Refining a nanobody against a Holdemania phage holin

The target is a phage holin from Holdemania, or possibly one domain of it. The binding site combines a helical surface with a glycine-rich loop.

Target sequence: MLEFISTHIMEFGWTCIVGILAMLYKTIQKNFKKVLADNQNMKFGVQAVLHDRLIQKCTYIIQRGHVTTDDLDELEELNKPYKALGGNGTVKTALEKVKQLPLK

Starting nanobody: QVQLVESGGGSVQPGGSLRLSCVVSGYTYSITIVGWFRQVPGKGLEWVSGINWEDGDPYYADSVKGRFTISQDNAKNTVYLQMNSLKPEDTAMYYCAARAIDYYDGYSDIYWGKGTQVTVSS

In silico complex, binder last:
């Protein structure tokens, strides 16, 4: 009787430990997925605003027909964080067009 | 590469409802998130809502929580914004935008719709 109870207590204890670890793993995994999703949403918001600002500024400069050193500095300040968020594409094309304009 | 077309804008009285639609086409495999921004003339863009493309998890700005609901229909590649209890302050041009990853260089880009006007006035 006592030996049987002692043996099953050890097995029960191990089963409880494994169950607690599985619960903790699932909780950590769920929280990590949430942090990744929140991170993607924050990147989206910031990247979209920077994209709009960069395209708007490039379009203005292109319509004006020339670029200044102040324009290029301002574009670089905006493009740096945009690229850090993984941005490229249409902003890169617009910046290349601005750099081909006469410098004043 | 990715094209977005908004619809469903219009004029309503305060307290009314509208449902905006954004149909997404092109290389939809690359999309990570789709969302709504709004802009009042003379002011900057304001983020309104976003939805994770893969799992449908929604996100909202504090100013619209409880009044707006974002959803998606993956079979139709469409994102909806249900706007309830509309206020005059919600009057703006509403833009759909998508963040997509470029397979070619591994970087991302933002694709914008042309916008749909929402006007809330008595």
């Amino acid at each position: 009787m006592l030996e049987f109870i002692s043996t099953h207590i050890m097995e029960f204890g191990w089963t409880c430990i494994v169950g607690i670890l599985a619960m903790l793993y699932k909780t950590i995994q769920k929280n990590f997925k949430k942090v990744l999703a929140d991170n993607q949403n924050m990147k989206f918001g910031v990247q979209a605003v920077l994209h709009d600002r960069l395209i708007q500024k490039c379009t203005y400069i292109i319509q004006r027909g020339h670029v200044t050193t102040d324009d290029l500095d301002e574009l670089e300040e905006l493009n740096k964080p945009y690229k850090a968020l993984g941005g490229n594409g249409t902003v890169k094309t617009a910046l290349e067009k601005v750099k081909q304009l006469p410098l004043k | 590469q990715v094209q977005l077309v908004e619809s469903g804008g219009g004029s309503v009285q305060p307290g009314g409802s509208l449902r905006l639609s954004c149909v997404v086409s092109g290389y939809t495999y690359s999309i990570t998130i789709v969302g709504w921004f709004r802009q009042v003339p003379g002011k900057g863009l304001e983020w309104v809502s976003g939805i994770n493309w893969e799992d449908g998890d929604p996100y909202y700005a504090d100013s619209v929580k409880g009044r707006f609901t974002i959803s998606q229909d993956n079979a139709k590649n469409t994102v909806y914004l249900q706007m309830n209890s509309l206020k005059p302050e919600d009057t703006a041009m509403y833009y759909c935008a998508a963040r997509a990853i470029d397979y070619y260089d591994g970087y991302s880009d933002i694709y914008w719709g042309k916008g749909t006007q929402v006007t809330v006035s008595s």

Residues are numbered sequentially along each chain, not by an antibody scheme. The nanobody's CDR1, CDR2 and framework lie against the helical surface, while CDR3 also reaches the loop. All structures and binding changes here are computational predictions, not observations. Each round makes substitutions in the reference, the best nanobody so far.

Round 1 tries A97→N + Y107→Q in CDR3, where A97 rests against target F44 and Y107 against target N88. There is reason to expect weaker binding. No reliable pose emerges. A polar amide may suit the F44 ring poorly, but either substitution could be responsible.

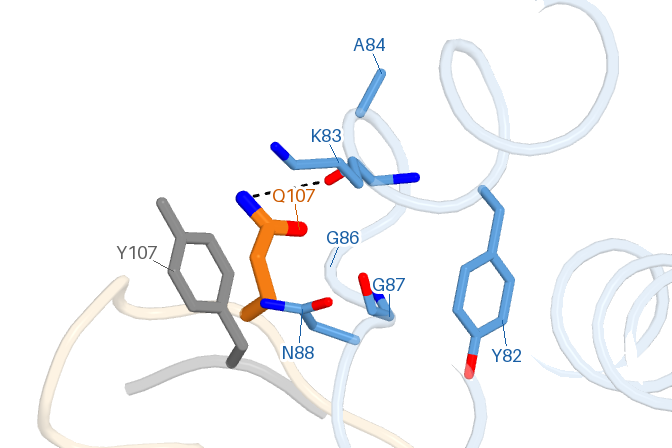
Y107→Q near target G86, G87 and N88, with the old side chain gray, the new one orange and target residues blue. In every panel, a dashed line is a polar contact in that particular model; some don't hold up in repeat predictions, and the text doesn't count them.

Round 2 tests Y104→D + I110→F in CDR3. Y104 has no steady contact, whereas I110 nestles among target F44, Q47, A48 and H51. The predicted verdict is reduced binding. The pose is uncertain, though a rigid ring could plausibly crowd the space that isoleucine fills.

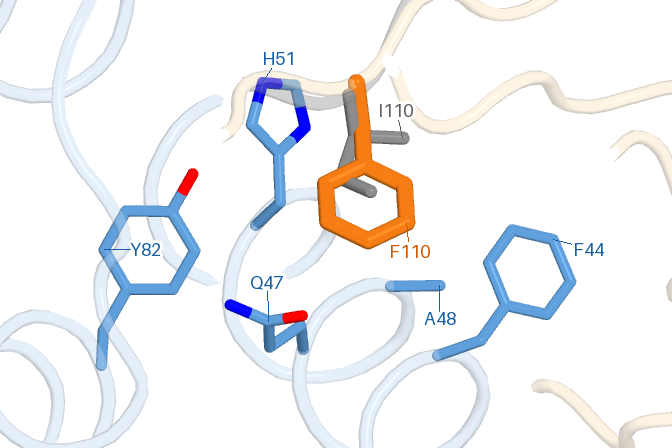
I110→F beside target F44, Q47, A48 and H51.

Round 3 makes D109→S alone. This CDR3 aspartate hydrogen-bonds to target H51, Y82 and T90 and touches G89. The substitution loosens the predicted hold, leaving no dependable pose. Serine is shorter and uncharged, so it probably cannot sustain the carboxylate's network.

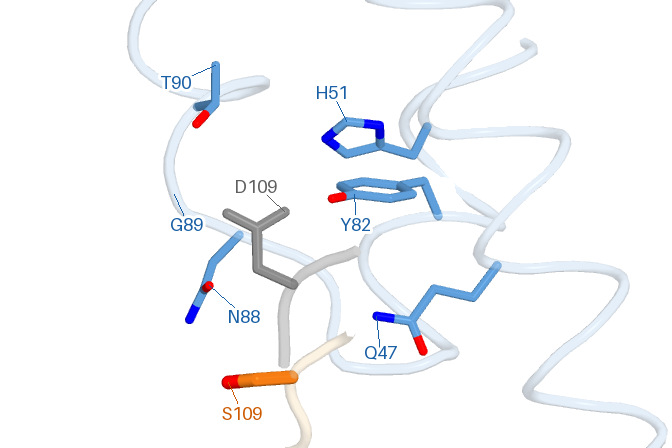
D109→S near target H51, Y82, G89 and T90.

Round 4 combines Y107→D + D109→Y, changing the contact with target N88 and the same network. Binding is expected to weaken. The model cannot place this variant with confidence. Losing the carboxylate at 109 may be enough, and an aspartate at 107 evidently does not make up for it.

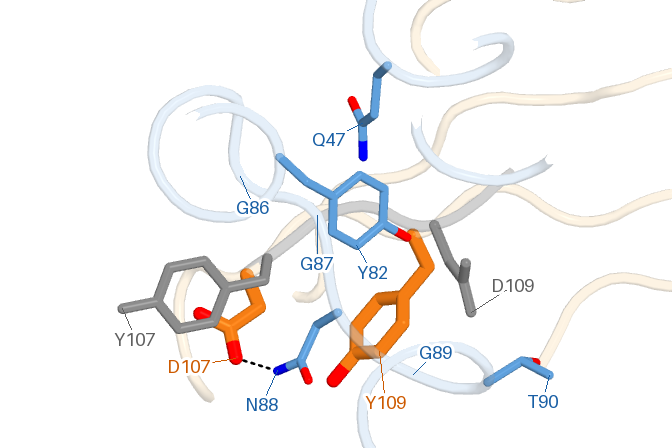
Y107→D + D109→Y near target Y82, N88, G89 and T90.

Round 5 pairs E54→D in CDR2 with A100→S in CDR3, where neither old residue touches the target steadily. The computed verdict is improved binding, and this becomes the reference. The new residues make no steady contact either, but CDR3 shifts its grip. The backbones of binder G106 and S108 gain hydrogen bonds to target N88, Y107 moves from target N88 to G89, and S108 gives up its bond to target Q47 and a backbone pairing with G86. The effect seems indirect and cannot be assigned to one substitution.

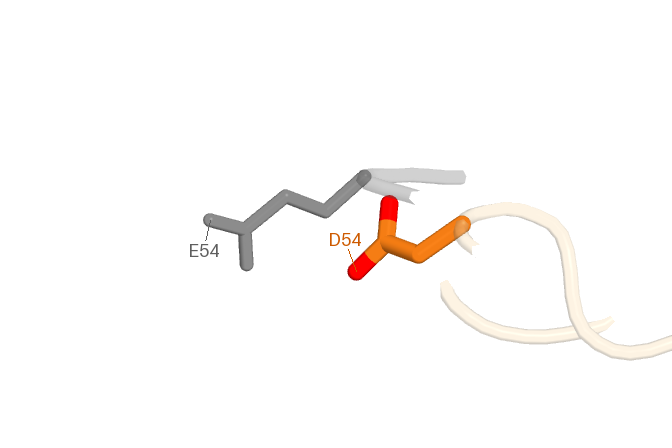
E54→D, with no target residue close enough to draw.

Round 6 tries R99→G + D109→Y. In CDR3, R99 hydrogen-bonds to target Q40 and Q47 and lies against F44, while D109 now bonds to target H51 and T90. The modelled hold becomes much looser. No trustworthy pose remains, plausibly because two polar anchors go at once.

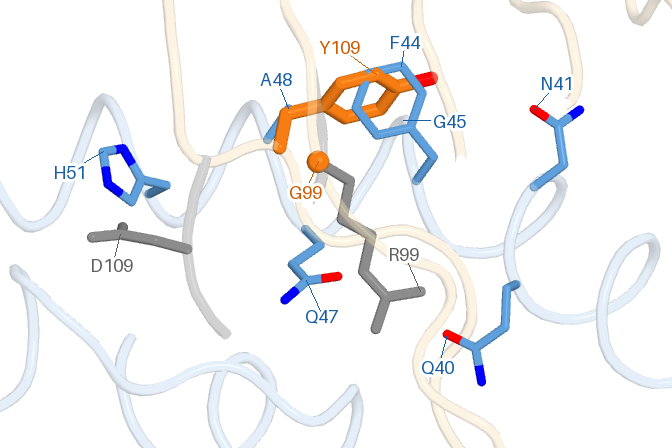
R99→G + D109→Y, laid onto the reference pose near target Q40, F44, Q47 and H51.

Round 7 makes P58→F at a CDR2 position without steady target contact. Binding is expected to be neither stronger nor weaker, so the reference stays. The phenylalanine also finds no steady partner, which probably explains the indifference.

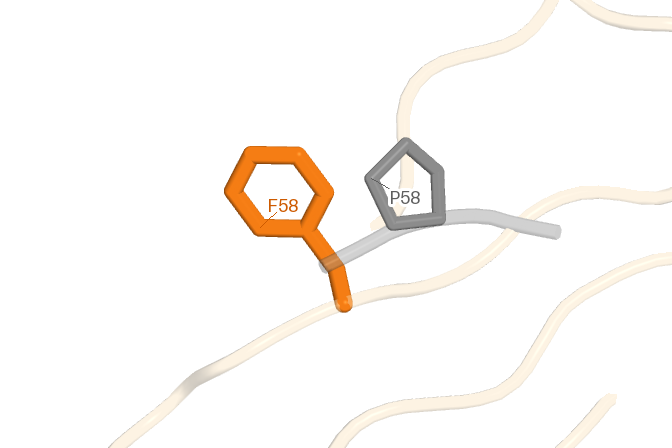
P58→F, with no target residue within drawing range.

Round 8 tests G50→L + N52→L in CDR2. Both old residues graze target N41, and N52 also brushes target A37. The predicted verdict is sharply reduced binding. No clear pose results. Two leucines may be too bulky here, or may disturb the nanobody's own fold.

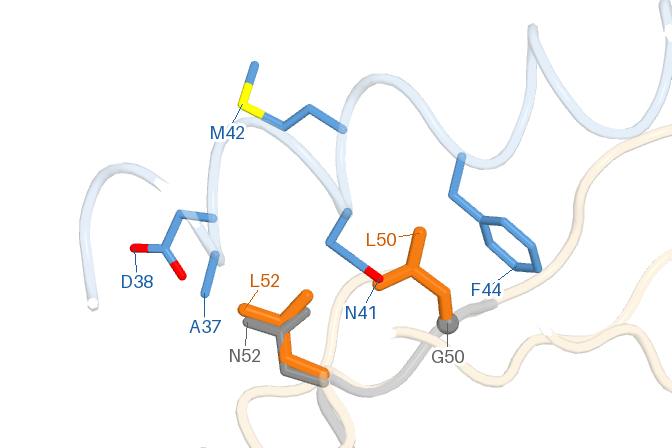
G50→L + N52→L, laid onto the reference pose beside target A37, D38 and N41.

Round 9 combines I33→T + Y107→G. In CDR1, I33 sits against target Q40, N41 and F44, while Y107 rests on target G89. The pair loosens the computed hold. T33 keeps only F44, and G107 merely skims target G86 and N88. Binder G106 and S108 lose hydrogen bonds to target N88 and G89, although S108 regains those to Q47 and G86. Both smaller residues bury less surface, so either could contribute.

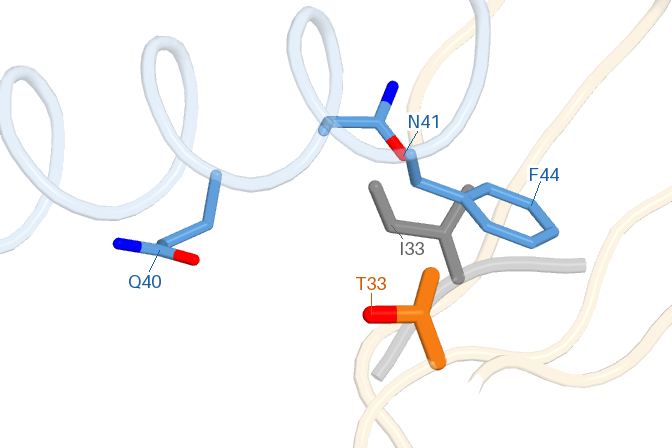
I33→T beside target Q40, N41 and F44.

Round 10 tries G50→N + I110→L, changing the glycine near target N41 and the isoleucine among target F44, Q47, A48 and H51. There is reason to expect far weaker binding. The pose is unresolved. Position 50 may lack room for a side chain, or position 110 may need isoleucine's particular branching.

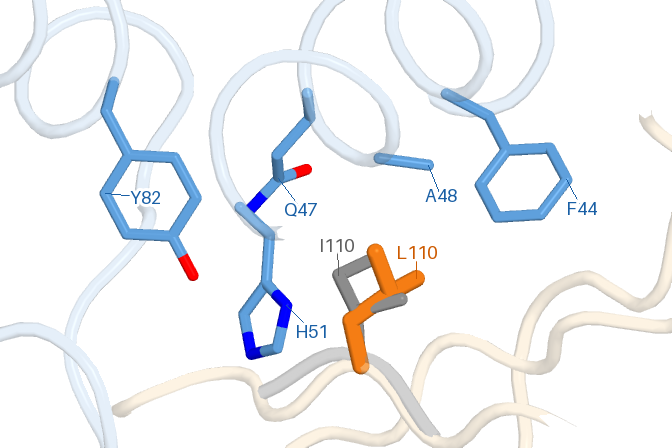
I110→L, laid onto the reference pose among target F44, Q47, A48 and H51.

Round 11 makes Y59→M in CDR2, where the tyrosine now leans on target D38 and N41. The predicted verdict is improved binding, and the substitution is carried forward. Methionine keeps both contacts and adds target M42, while binder D57 settles against target A37. A flexible, nonpolar chain probably follows the helix surface better than a rigid ring.

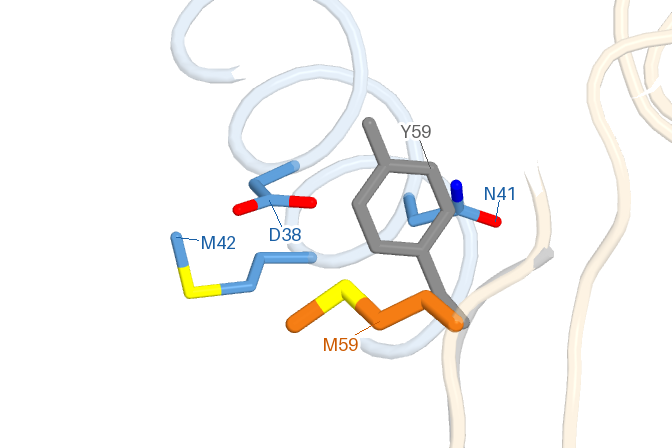
Y59→M near target D38, N41 and M42, with the old binder laid onto the new pose.

Round 12 tests G35→N + I51→W. G35 in CDR1 only just reaches target F44, and I51 in CDR2 grazes target N41. The modelled hold is far looser. No convincing pose is found. Both replacements add bulk, which could crowd the interface or the nanobody's core.

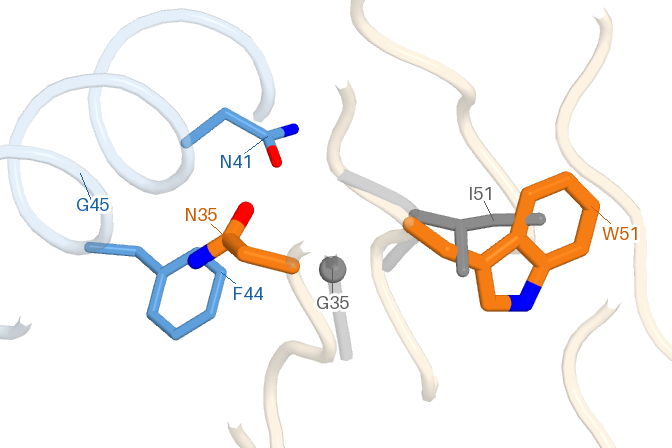
G35→N + I51→W, laid onto the reference pose near target N41, F44 and G45.

Round 13 makes I33→K, replacing the isoleucine against target Q40, N41 and F44. Binding is expected to be much weaker. The model offers no firm pose. This spot probably prefers a compact hydrophobic group, since lysine brings a charge with no acidic partner among those residues.

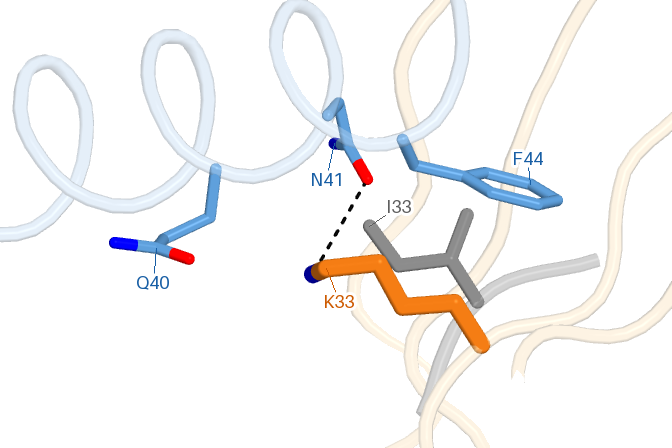
I33→K beside target Q40, N41 and F44.

Round 14 pairs S108→R + I110→F. In CDR3, S108 hydrogen-bonds to target G86, N88 and G89, largely through its backbone, and I110 fills the space by target F44 and H51. The computed verdict is greatly reduced binding. With no reliable pose to inspect, crowding at either position is a reasonable guess.

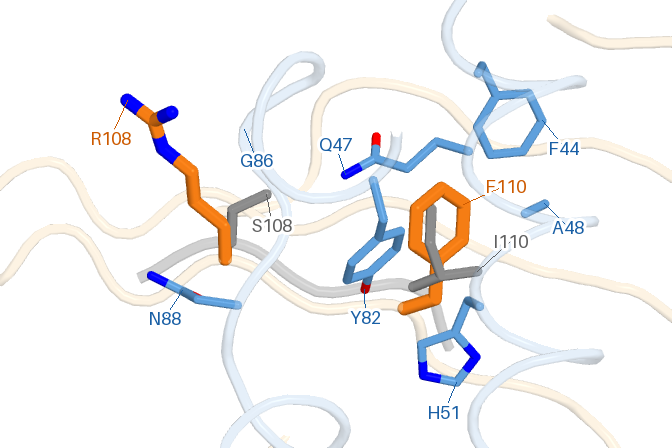
S108→R + I110→F near target F44, H51, G86 and N88.

Round 15 revisits two substitutions together, P58→F + Y104→D. P58 now brushes target K34, and Y104 still has no steady contact. The predicted hold tightens, giving a new reference. The F58 backbone hydrogen-bonds to target K34, and binder D57 no longer sits close to the like charge of target D38. D104 makes no steady contact. Unlike proline, phenylalanine has a backbone NH and may let CDR2 resettle. However, P58→F was neutral before M59 was present, so the gain could depend on that neighbor or on D104.

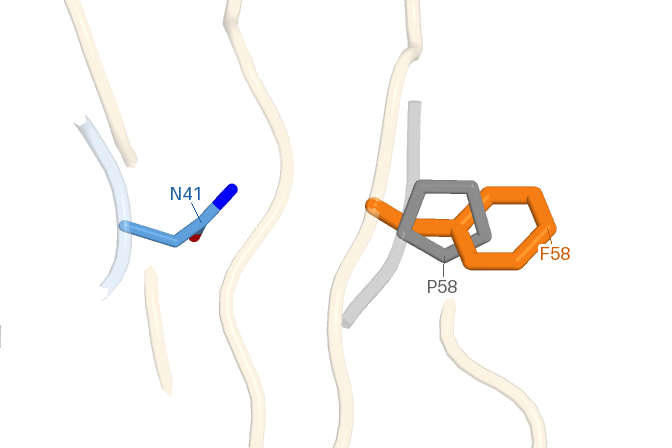
P58→F, with target N41 drawn nearby.

Round 16 makes S108→I, replacing the serine bonded to target G86, N88 and G89. There is reason to expect weaker binding. Isoleucine touches target Q47, G86 and G87 and pairs its backbone with G86 and N88, but cannot supply serine's hydroxyl bond to G86. Binder G106 loses its bond to target N88, and Y107 slips from target G89 to N88. The added packing apparently does not repay the altered hydrogen bonding.

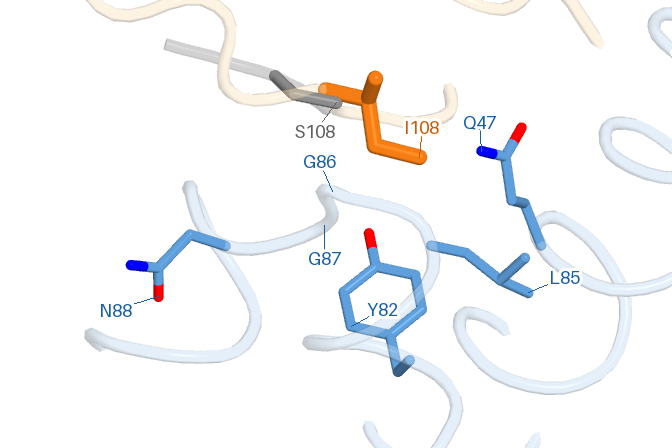
S108→I near target Q47, G86, G87 and N88.

The best design is the one from round 15, carrying E54→D + P58→F + Y59→M + A100→S + Y104→D. It is predicted to bind far better than the starting nanobody, with moderate confidence in the modelled interface.

Final nanobody: QVQLVESGGGSVQPGGSLRLSCVVSGYTYSITIVGWFRQVPGKGLEWVSGINWDDGDFMYADSVKGRFTISQDNAKNTVYLQMNSLKPEDTAMYYCAARSIDYDDGYSDIYWGKGTQVTVSS

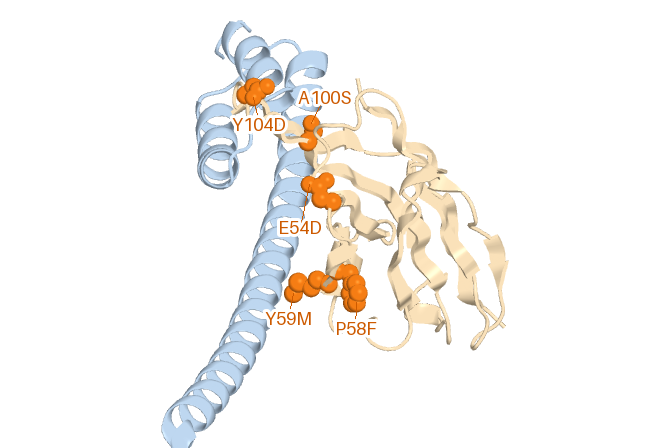
The final complex, with the target pale blue, the nanobody pale orange and side chains that differ from the start as orange spheres.

The predictions favor a hydrophobic cover over target F44 and A48, supplied by binder I33, F37, A97 and I110, with W112 alongside. Polar anchors surround it: binder R99 reaches target Q40 and Q47, and D109 reaches target H51 and T90. The target's glycine-rich loop is best met by backbone hydrogen bonds and a small hydroxyl side chain at binder 108. Toward target D38, N41 and M42, flexible methionine is favored over tyrosine at binder 59.

The clearest things to avoid, each tested alone, are lysine at binder 33, serine in place of D109 and isoleucine at 108. Enlarging binder G35 or G50, or replacing A97, R99, Y107 or I110, is also disfavored, though that evidence comes only from paired substitutions. The predicted gains come from changes at the edge of the interface or outside it, with the central contacts preserved.